# Antibody loops against a DUF4367 protein

The target is a DUF4367 domain-containing protein from a Candidatus Aenigmatarchaeota archaeon, possibly one domain of a longer chain.

Target sequence: MYYRINKLCGREDYSVKFNGKIDSKIVNKILEVLKDFEVKSKSSDSIWLQKGDKRIFVFFYGEILFTNFTKDEVTSIVNSIVG

The site consists mostly of strands. It includes a hydrophobic patch (Trp48, Phe57, Phe59, Leu65), basic residues (Arg4, Lys7, Lys17, Arg55), acids (Asp13, Glu63) and loops bearing Cys9, Tyr61 and Asn68.

The binder is an antibody Fv, starting as: VH: EVQLVESGGGLIQPGGSLRLSCAASGLTFIAFYESWVRQAPGKGLEWVSVIDFEGKTNYADSVKGRFTISRDNSKNTLYLQMNSLRAEDTAVYYCARSPGTQYSWGQGTLVTVSS VL: DIQMTQSPSSLSASVGDRVTITCQASQDISYSLNWYQQKPGKAPKLLIYDADYLETGVPSRFSGSGSGTDFTFTISSLQPEDIATYYCQQRYNNRLTFGQGTRLEIK

Folding the sequences together gives this model.
């Protein structure tokens, strides 16, 4: 799965966009990789994960937002999800 | 698909106040940005205000101190309180909600400020 | 604010022509730029997001490219229904500024 990482104009915030939807198999992998994060909210089209001041918003249309992460942390997490 | 419907526009005299509402229908989720955009007759799009998922707000300089963005998540509704209205505030006002960095747009509501 | 400058301000072209509109940001905005189409009396419609991703249901004749400060929007073969005003918008920060718009007419 192809993806692109964009830095957002906020402190350490990143947008990761994929070339397709984030399906249930990818969602399950995300939740496994990030099992130490609390699920703050879950809906039919998005998930909000949080650990301390680190927040991850997974949008099933094909985007993940990371707040208070470094680029290296984001890259490592995304590589663990997509392999 | 989320549908956004603006309401609360109308004719008001300078110095008056209006509150715009933007109701979302369909599936609901935490939006990363919720915003108001306006368009004066025959003019381009102008960003007015934004509220993020943490409740942080920002405003265009032309409306700061007069307009207040807010939301009520229990009603799935975004608001724009407009005070001390001026003729240059005459525009169609659109709301937009984004689950991420993309926006869904409402149909707009017209605000006319004139004597 | 991040200033978004579109060129040209207006454009007239024939059906079947290749149309190109540019947008320049006053600072690096990475890929954080959307393109919208607005037909008279209608709300804006998203065509291109994050510089070069095509929105669902948008015809493939529409495309975007660029990053950083210089962005291009292209209609590969202009159709009569493409009469509209086109806007770019930066989404790099939370002040979501627009370009001034480009009015496209069919000749």
């Amino acid at each position: 799965m192809y993806y692109r990482i964009n830095k957002l104009c906020g402190r350490e915030d990143y947008s990761v966009k994929f070339n397709g939807k984030i399906d249930s198999k990818i969602v399950n992998k995300i939740l496994e990789v990030l099992k130490d994060f609390e699920v703050k909210s879950k809906s039919s089209d998005s998930i909000w994960l949080q650990k301390g001041d680190k927040r991850i918003f997974v949008f099933f249309y094909g985007e993940i937002l990371f707040t208070n992460f470094t680029k290296d942390e984001v890259t490592s997490i995304v590589n663990s999800i997509v392999g | 698909e989320v549908q956004l419907v603006e309401s609360g526009g109308g004719l008001i005299q300078p110095g008056g106040s209006l509150r715009l509402s933007c109701a979302a229908s369909g599936l609901t989720f935490i939006a990363f940005y919720e915003s108001w955009v306006r368009q004066a007759p025959g003019k381009g799009l102008e960003w007015v205000s934004v509220i993020d998922f943490e409740g942080k707000t920002n405003y265009a300089d032309s409306v700061k101190g007069r307009f207040t963005i807010s939301r009520d998540n229990s009603k799935n509704t975004l608001y724009l309180q407009m005070n001390s209205l001026r003729a240059e505030d005459t525009a169609v006002y659109y709301c937009a909600r984004s689950p991420g960095t993309q926006y869904s747009w409402g149909q707009g509501t017209l605000v006319t400020v004139s004597s | 604010d991040i200033q978004m400058t579109q060129s040209p301000s207006s454009l007239s072209a024939s059906v079947g022509d290749r149309v190109t509109i540019t947008c320049q940001a006053s600072q690096d905005i990475s890929y954080s730029l959307n393109w919208y189409q607005q037909k008279p009396g209608k709300a804006p419609k998203l065509l291109i997001y994050d510089a070069d991703y095509l929105e669902t249901g948008v015809p493939s004749r529409f495309s975007g490219s660029g990053s950083g400060t210089d962005f291009t929007f292209t209609i590969s073969s202009l159709q009569p229904e493409d009469i509209a005003t086109y806007y770019c918008q930066q989404r790099y920060n939370n002040r979501l500024t627009f370009g001034q718009g480009t009015r496209l007419e069919i000749k």

Numbering is sequential along each chain. Residues marked VH or VL are the binder's, and all others are the target's. Structures and outcomes alike come from computation, not from an assay. Each round modifies the reference, the best design so far, and is compared with it.

## The basic strands and the hydrophobic patch

Q: In round 1, is VL S30G/Y53F predicted to sacrifice binding strength?

A: No, predicted strength is preserved, and the starting design remains the reference. VL Ser30 only grazes Asn6, so glycine has little to lose. In CDR-L2, VL Tyr53 lies against Arg4 and Lys17, while VL Phe53 meets Tyr2, Lys17 and Phe18. The hydroxyl appears dispensable.

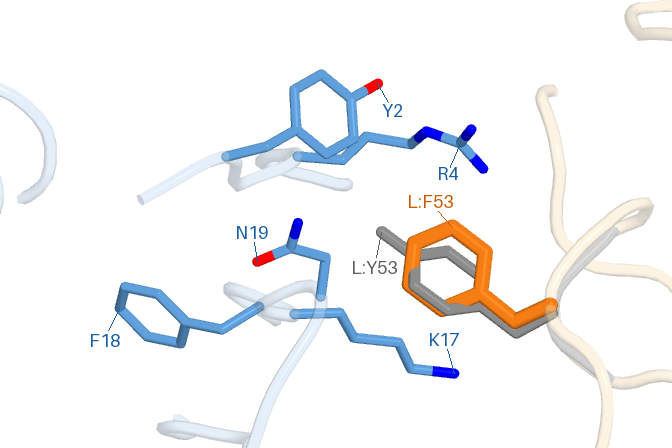
VL Y53F near Tyr2, Arg4, Lys17 and Phe18, with the old side chain gray, the new one orange and target residues blue. These views use one predicted model apiece and draw its polar contacts as dashes; a bond that most other predictions lack is treated as absent in the text.

Q: Estimate whether round 2, VH F32P, improves, impairs or maintains binding.

A: It likely maintains predicted binding, so the reference stays. Proline in CDR-H1 rests on Phe57 and Leu65 just as phenylalanine does, suggesting that a small nonpolar ring suffices.

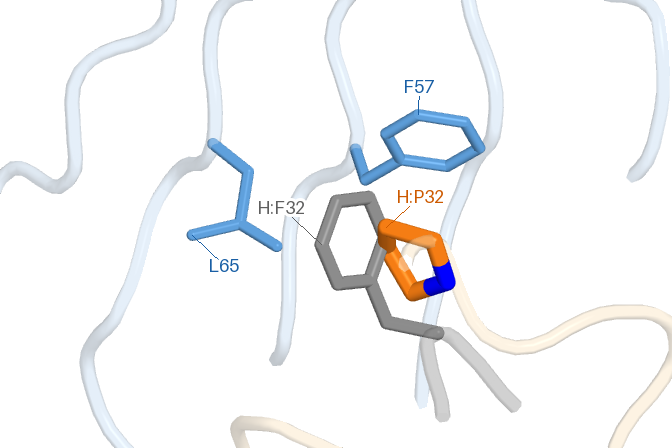
VH F32P beside Phe57 and Leu65.

Q: Would round 3, VH T28S/I30L/F53I with VL D50G, hurt how the binder sticks?

A: Yes, it is predicted to hurt and is dropped. No reliable pose emerges, so only the old contacts offer clues. VH Thr28 brushes Ser43, VH Ile30 lies on Trp48, and VH Phe53 covers Arg55 and Phe57. VL Asp50 forms a salt bridge with Lys17 and a hydrogen bond with Asn6. Losing that carboxylate is a plausible cause, though it is not isolated.

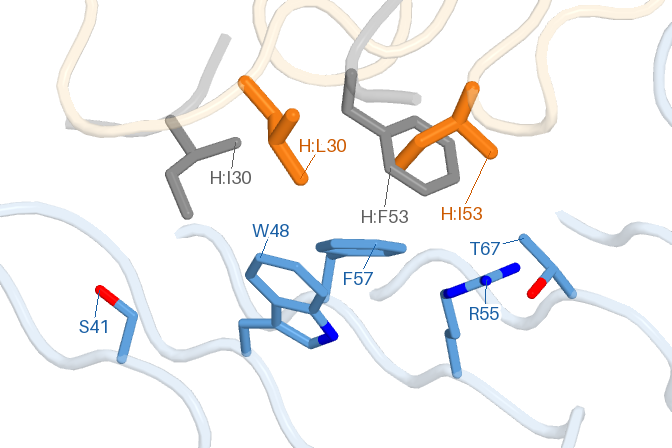
VH I30L/F53I near Trp48, Arg55 and Phe57.

Q: Does round 4, VH L27T/F32W/F53W/G100L, damage the modelled interface?

A: Yes, predicted binding suffers, with no dependable pose, and the reference stands. VH Leu27 is peripheral, but both tryptophans enlarge side chains already against Phe57. Leucine also adds bulk where VH Gly100 skims Phe59, Tyr61, Glu63 and Leu65. Crowding is a reasonable inference.

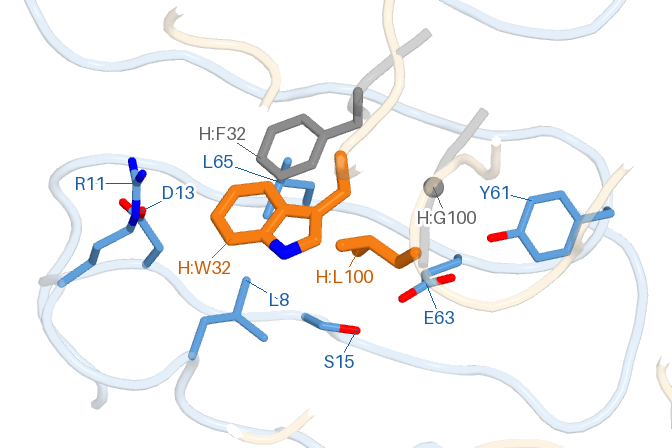
VH F32W/G100L near Tyr61, Glu63 and Leu65.

Q: Is the round 5 version, VH L27T, a better predicted binder than the reference?

A: No, they are on par in the prediction, and it is not kept. A glancing contact moves from Ser44 to Asp45, and VH Thr101 gains a backbone hydrogen bond to Tyr61. This replacement alone therefore seems not to explain round 4.

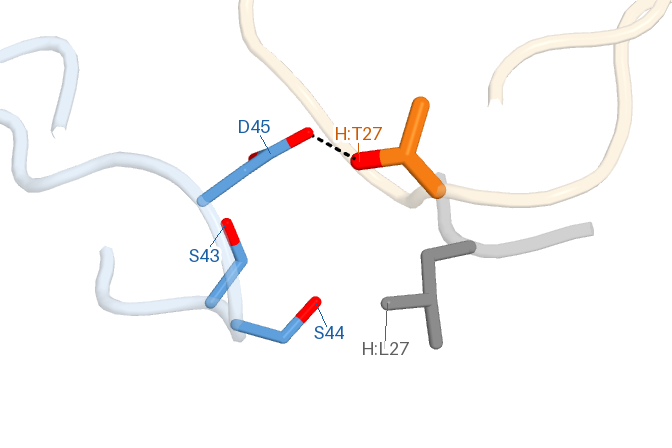
VH L27T beside Ser43, Ser44 and Asp45.

## The CDR3 loops, Cys9 and Glu63

Q: In round 6, does VH L27I/F29W/P99S with VL Y92R sacrifice predicted strength?

A: Yes, a great deal is sacrificed in the prediction, and the variant is discarded without a trustworthy pose. VH Leu27 and VH Phe29 hardly reach the target. However, VH Pro99 sits on Phe59, and VL Tyr92 pairs backbones with Cys9. Serine offers less nonpolar surface, and arginine brings positive charge near Lys7. Either could contribute.

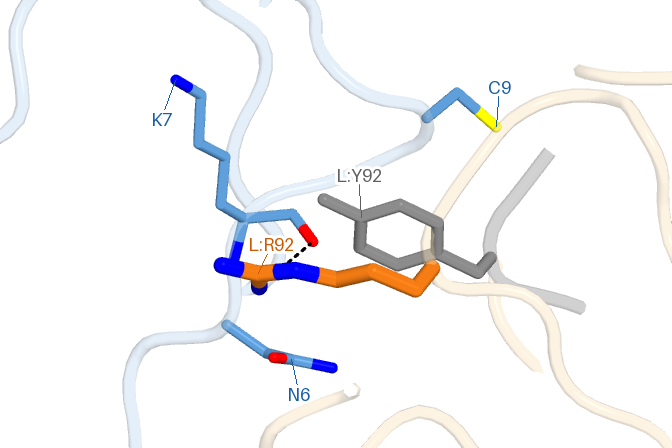
VL Y92R near Asn6, Lys7 and Cys9.

Q: Estimate whether round 7, VL R91Y, improves, impairs or maintains binding.

A: Predicted binding is maintained, and the reference is unchanged. VL Arg91 has no lasting contact, whereas tyrosine hydrogen-bonds to Lys17. VH Leu27 also settles against Asp45, but VL Asp50 loses its salt bridge to Lys17. The gains and the loss may cancel.

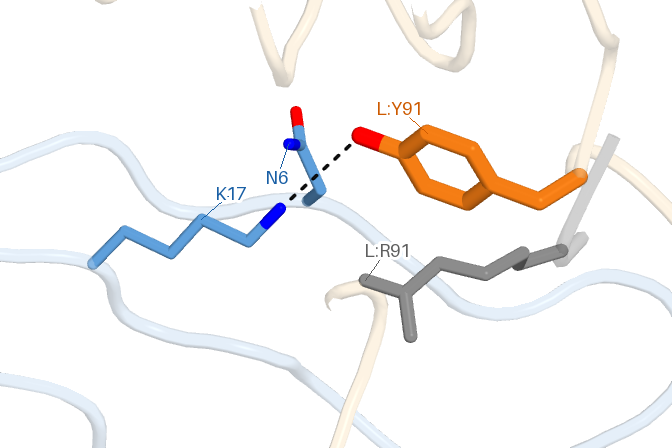
VL R91Y near Asn6 and Lys17.

Q: Would round 8, VH E54D/P99Q/T101S/Q102I, hurt how the binder sticks?

A: No, it is predicted to help and becomes the reference. VH Asp54 keeps the Arg55 salt bridge, VH Gln99 stays on Phe59, and VH Ile102 stays on Tyr61. VH Ser101 retains hydrogen bonds to Glu63, though not threonine's bond to Lys17 in this model. Isoleucine may suit an aromatic neighbor better than glutamine does, but such similar contacts do not explain the gain.

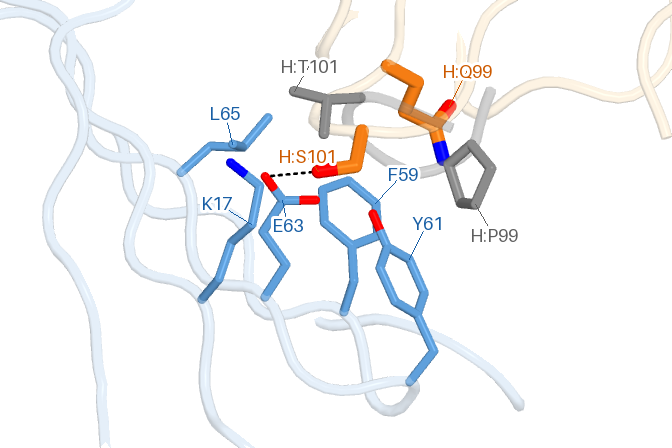
VH P99Q/T101S among Lys17, Phe59, Tyr61 and Glu63.

Q: Does round 9, VH F32P with VL N94S, damage the modelled interface?

A: No, predicted binding benefits, and both replacements carry forward. In the current reference VH Phe32 has no stable contact, while proline nestles against Phe57, Phe59 and Leu65. VL Ser94 only brushes Cys9, giving up asparagine's backbone hydrogen bond. Proline made no difference in round 2, so the gain may depend on the new background or on serine.

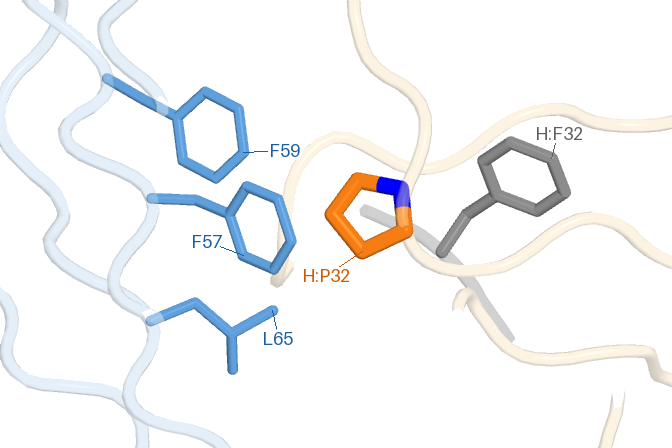
VH F32P against Phe57, Phe59 and Leu65.

Q: Is the round 10 version, VL R91L, a better predicted binder than the reference?

A: Yes, it is better in the prediction and takes over as the reference. VL Arg91 now pairs backbones with Cys9. Leucine preserves that bond, and VL Ser94 gains one too. A neutral, aliphatic side chain may seat CDR-L3 better beside Leu8 and Cys9. Charge removal may not be enough, since tyrosine brought no gain in the starting design.

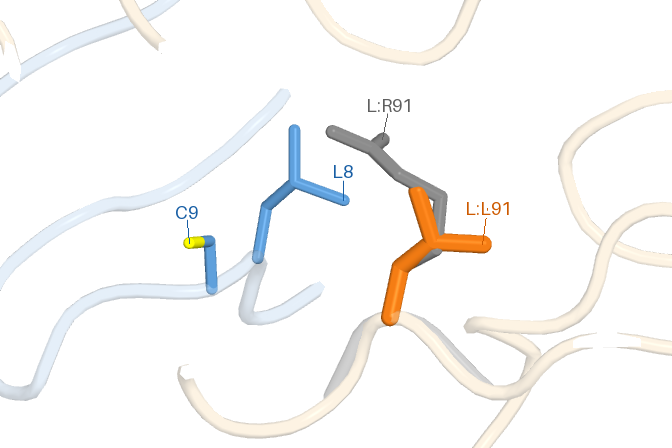
VL R91L beside Leu8 and Cys9.

Q: In round 11, does VH S101F with VL Y92V sacrifice predicted strength?

A: Yes, predicted strength falls sharply, so neither is kept. Here VH Ser101 hydrogen-bonds to Lys17 and Glu63, whereas phenylalanine has no hydroxyl and leans on Tyr61 instead. Valine loses VL Tyr92's contact with Lys7. The pose shifts, taking VH Pro32 off Phe57 and Leu65, and new bonds such as VH Gly100 to Glu63 apparently fail to compensate.

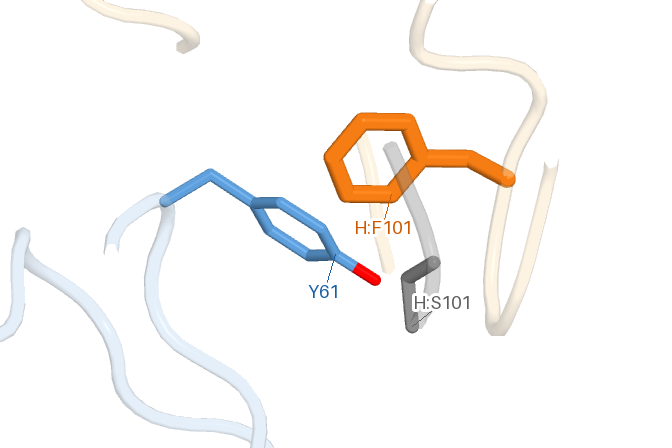
VH S101F beside Tyr61, with the old binder laid onto the new pose.

## CDR-H2 and the loops around Leu8 and Asn68

Q: Estimate whether round 12, VH F53L/K56R/Y103W with VL Y53F, improves, impairs or maintains binding.

A: It improves predicted binding and becomes the reference. VH Leu53 keeps the contacts with Trp48, Arg55 and Phe57, and VL Phe53 those with Arg4 and Lys17. VH Arg56 hydrogen-bonds to Asn68, while lysine had no steady partner. VH Trp103 newly grazes Cys9, and VL Leu91 and VL Leu96 close onto it as VL Ser94 withdraws. The added bond and nonpolar cover may both help, but no replacement is isolated.

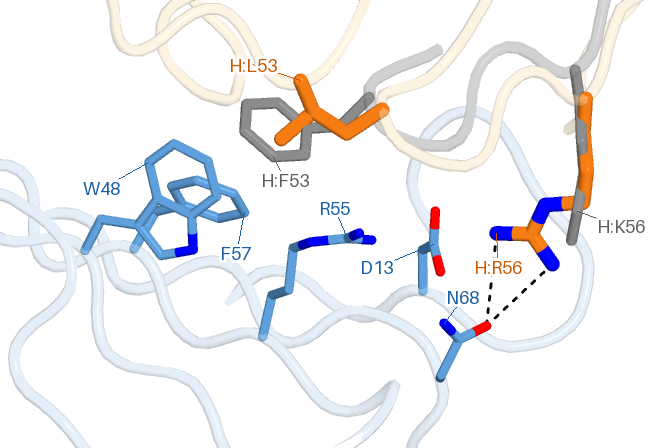
VH F53L/K56R near Trp48, Arg55, Phe57 and Asn68.

Q: Would round 13, VH Q99P with VL S32R, hurt how the binder sticks?

A: Yes, it is predicted to hurt badly and is set aside. Proline touches Phe59 and Tyr61 but lacks VH Gln99's backbone bond to Tyr61. Arginine merely rests on Asn6, losing VL Ser32's hydrogen bonds to Asn6 and the Lys7 backbone. The bonds from VH Tyr33 to Leu8 and VH Asp54 to Asn68 also disappear. The starting design accommodated this proline, which makes the bulky cation a likelier suspect, though unproven.

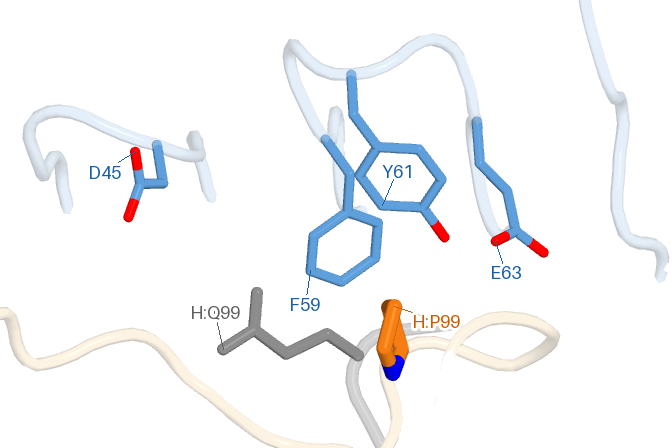
VH Q99P near Phe59, Tyr61 and Glu63.

Q: Does round 14, VL Y31L/L91D/Y92T/L96Q, damage the modelled interface?

A: Yes, predicted binding suffers severely, and the reference holds. VL Leu31 still meets Arg4, and VL Thr92 trades tyrosine's Lys7 contact for a backbone bond with Cys9. But VL Asp91 and VL Gln96 abandon the leucines' contacts with Cys9, and VH Tyr33 loses Leu8, Cys9 and Leu65. Polar side chains probably suit this nonpolar spot poorly, despite a new salt bridge from VH Asp52 to Arg11.

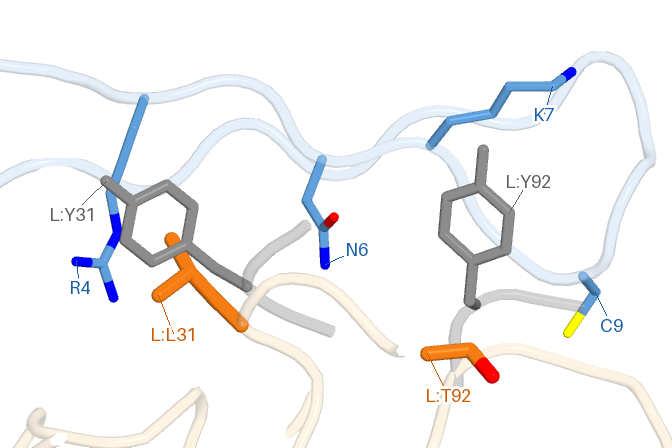
VL Y31L/Y92T near Arg4, Asn6, Lys7 and Cys9.

Q: Is the round 15 version, VH Y33D/S101G with VL D52R/S94D, a better predicted binder than the reference?

A: No, it is a far poorer one in the prediction, lacks a credible pose and is not adopted. VH Tyr33 hydrogen-bonds to Asp13 and the Leu8 backbone while covering Cys9 and Leu65, and aspartate could instead repel Asp13. Glycine removes VH Ser101's hydroxyl. Arginine reverses the charge that pairs VL Asp52 with Arg4. VL Ser94 is only marginally involved, but any of the other replacements could be responsible.

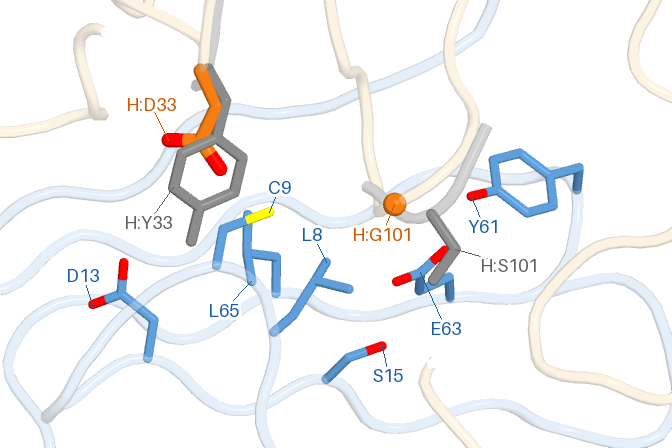
VH Y33D/S101G near Leu8, Cys9, Asp13 and Glu63, with the variant laid onto the earlier design's pose.

## What the target wants

The best design comes from round 12. It carries VH F32P/F53L/E54D/K56R/P99Q/T101S/Q102I/Y103W and VL Y53F/R91L/N94S, has a confidently modelled interface, and is predicted to bind far better than the start.

Its sequence is: VH: EVQLVESGGGLIQPGGSLRLSCAASGLTFIAPYESWVRQAPGKGLEWVSVIDLDGRTNYADSVKGRFTISRDNSKNTLYLQMNSLRAEDTAVYYCARSQGSIWSWGQGTLVTVSS VL: DIQMTQSPSSLSASVGDRVTITCQASQDISYSLNWYQQKPGKAPKLLIYDADFLETGVPSRFSGSGSGTDFTFTISSLQPEDIATYYCQQLYNSRLTFGQGTRLEIK

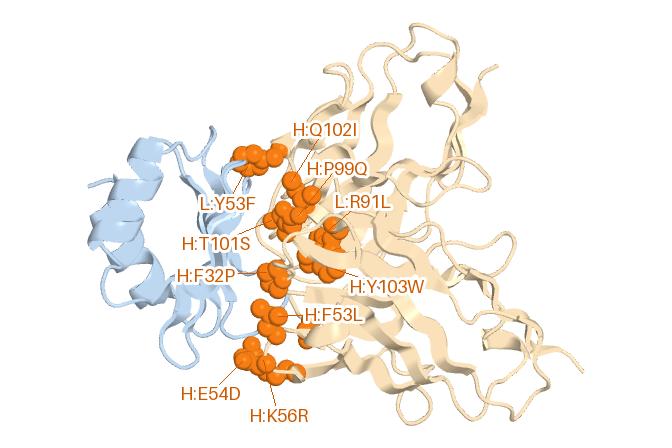
The final complex, with the target pale blue, the binder pale orange and side chains differing from the start as orange spheres.

The predictions favor modest nonpolar side chains on the hydrophobic patch (VH Ile30, VH Pro32 and VH Leu53) and on Tyr61 (VH Ile102). Around Cys9 they favor VL Leu91 and VL Leu96, with VH Tyr33 supplying both a ring and hydrogen bonds. Aromatics at VL 31, 53 and 92 lie against the long side chains of Arg4, Lys17 and Lys7.

The favored polar contacts use acids at VL 50, VL 52 and VH 54 to meet Lys17, Arg4 and Arg55. Small hydroxyl side chains at VH 101 and VL 32 serve Glu63 and Asn6, while VH Arg56 reaches Asn68 and the VH Gln99 backbone bonds to Tyr61.

The predictions disfavor variants that crowd the patch, strip away those acids or hydroxyls, replace the Cys9 leucines with polar residues, or bring like charges together. These warnings come from grouped replacements, so each remains an inference.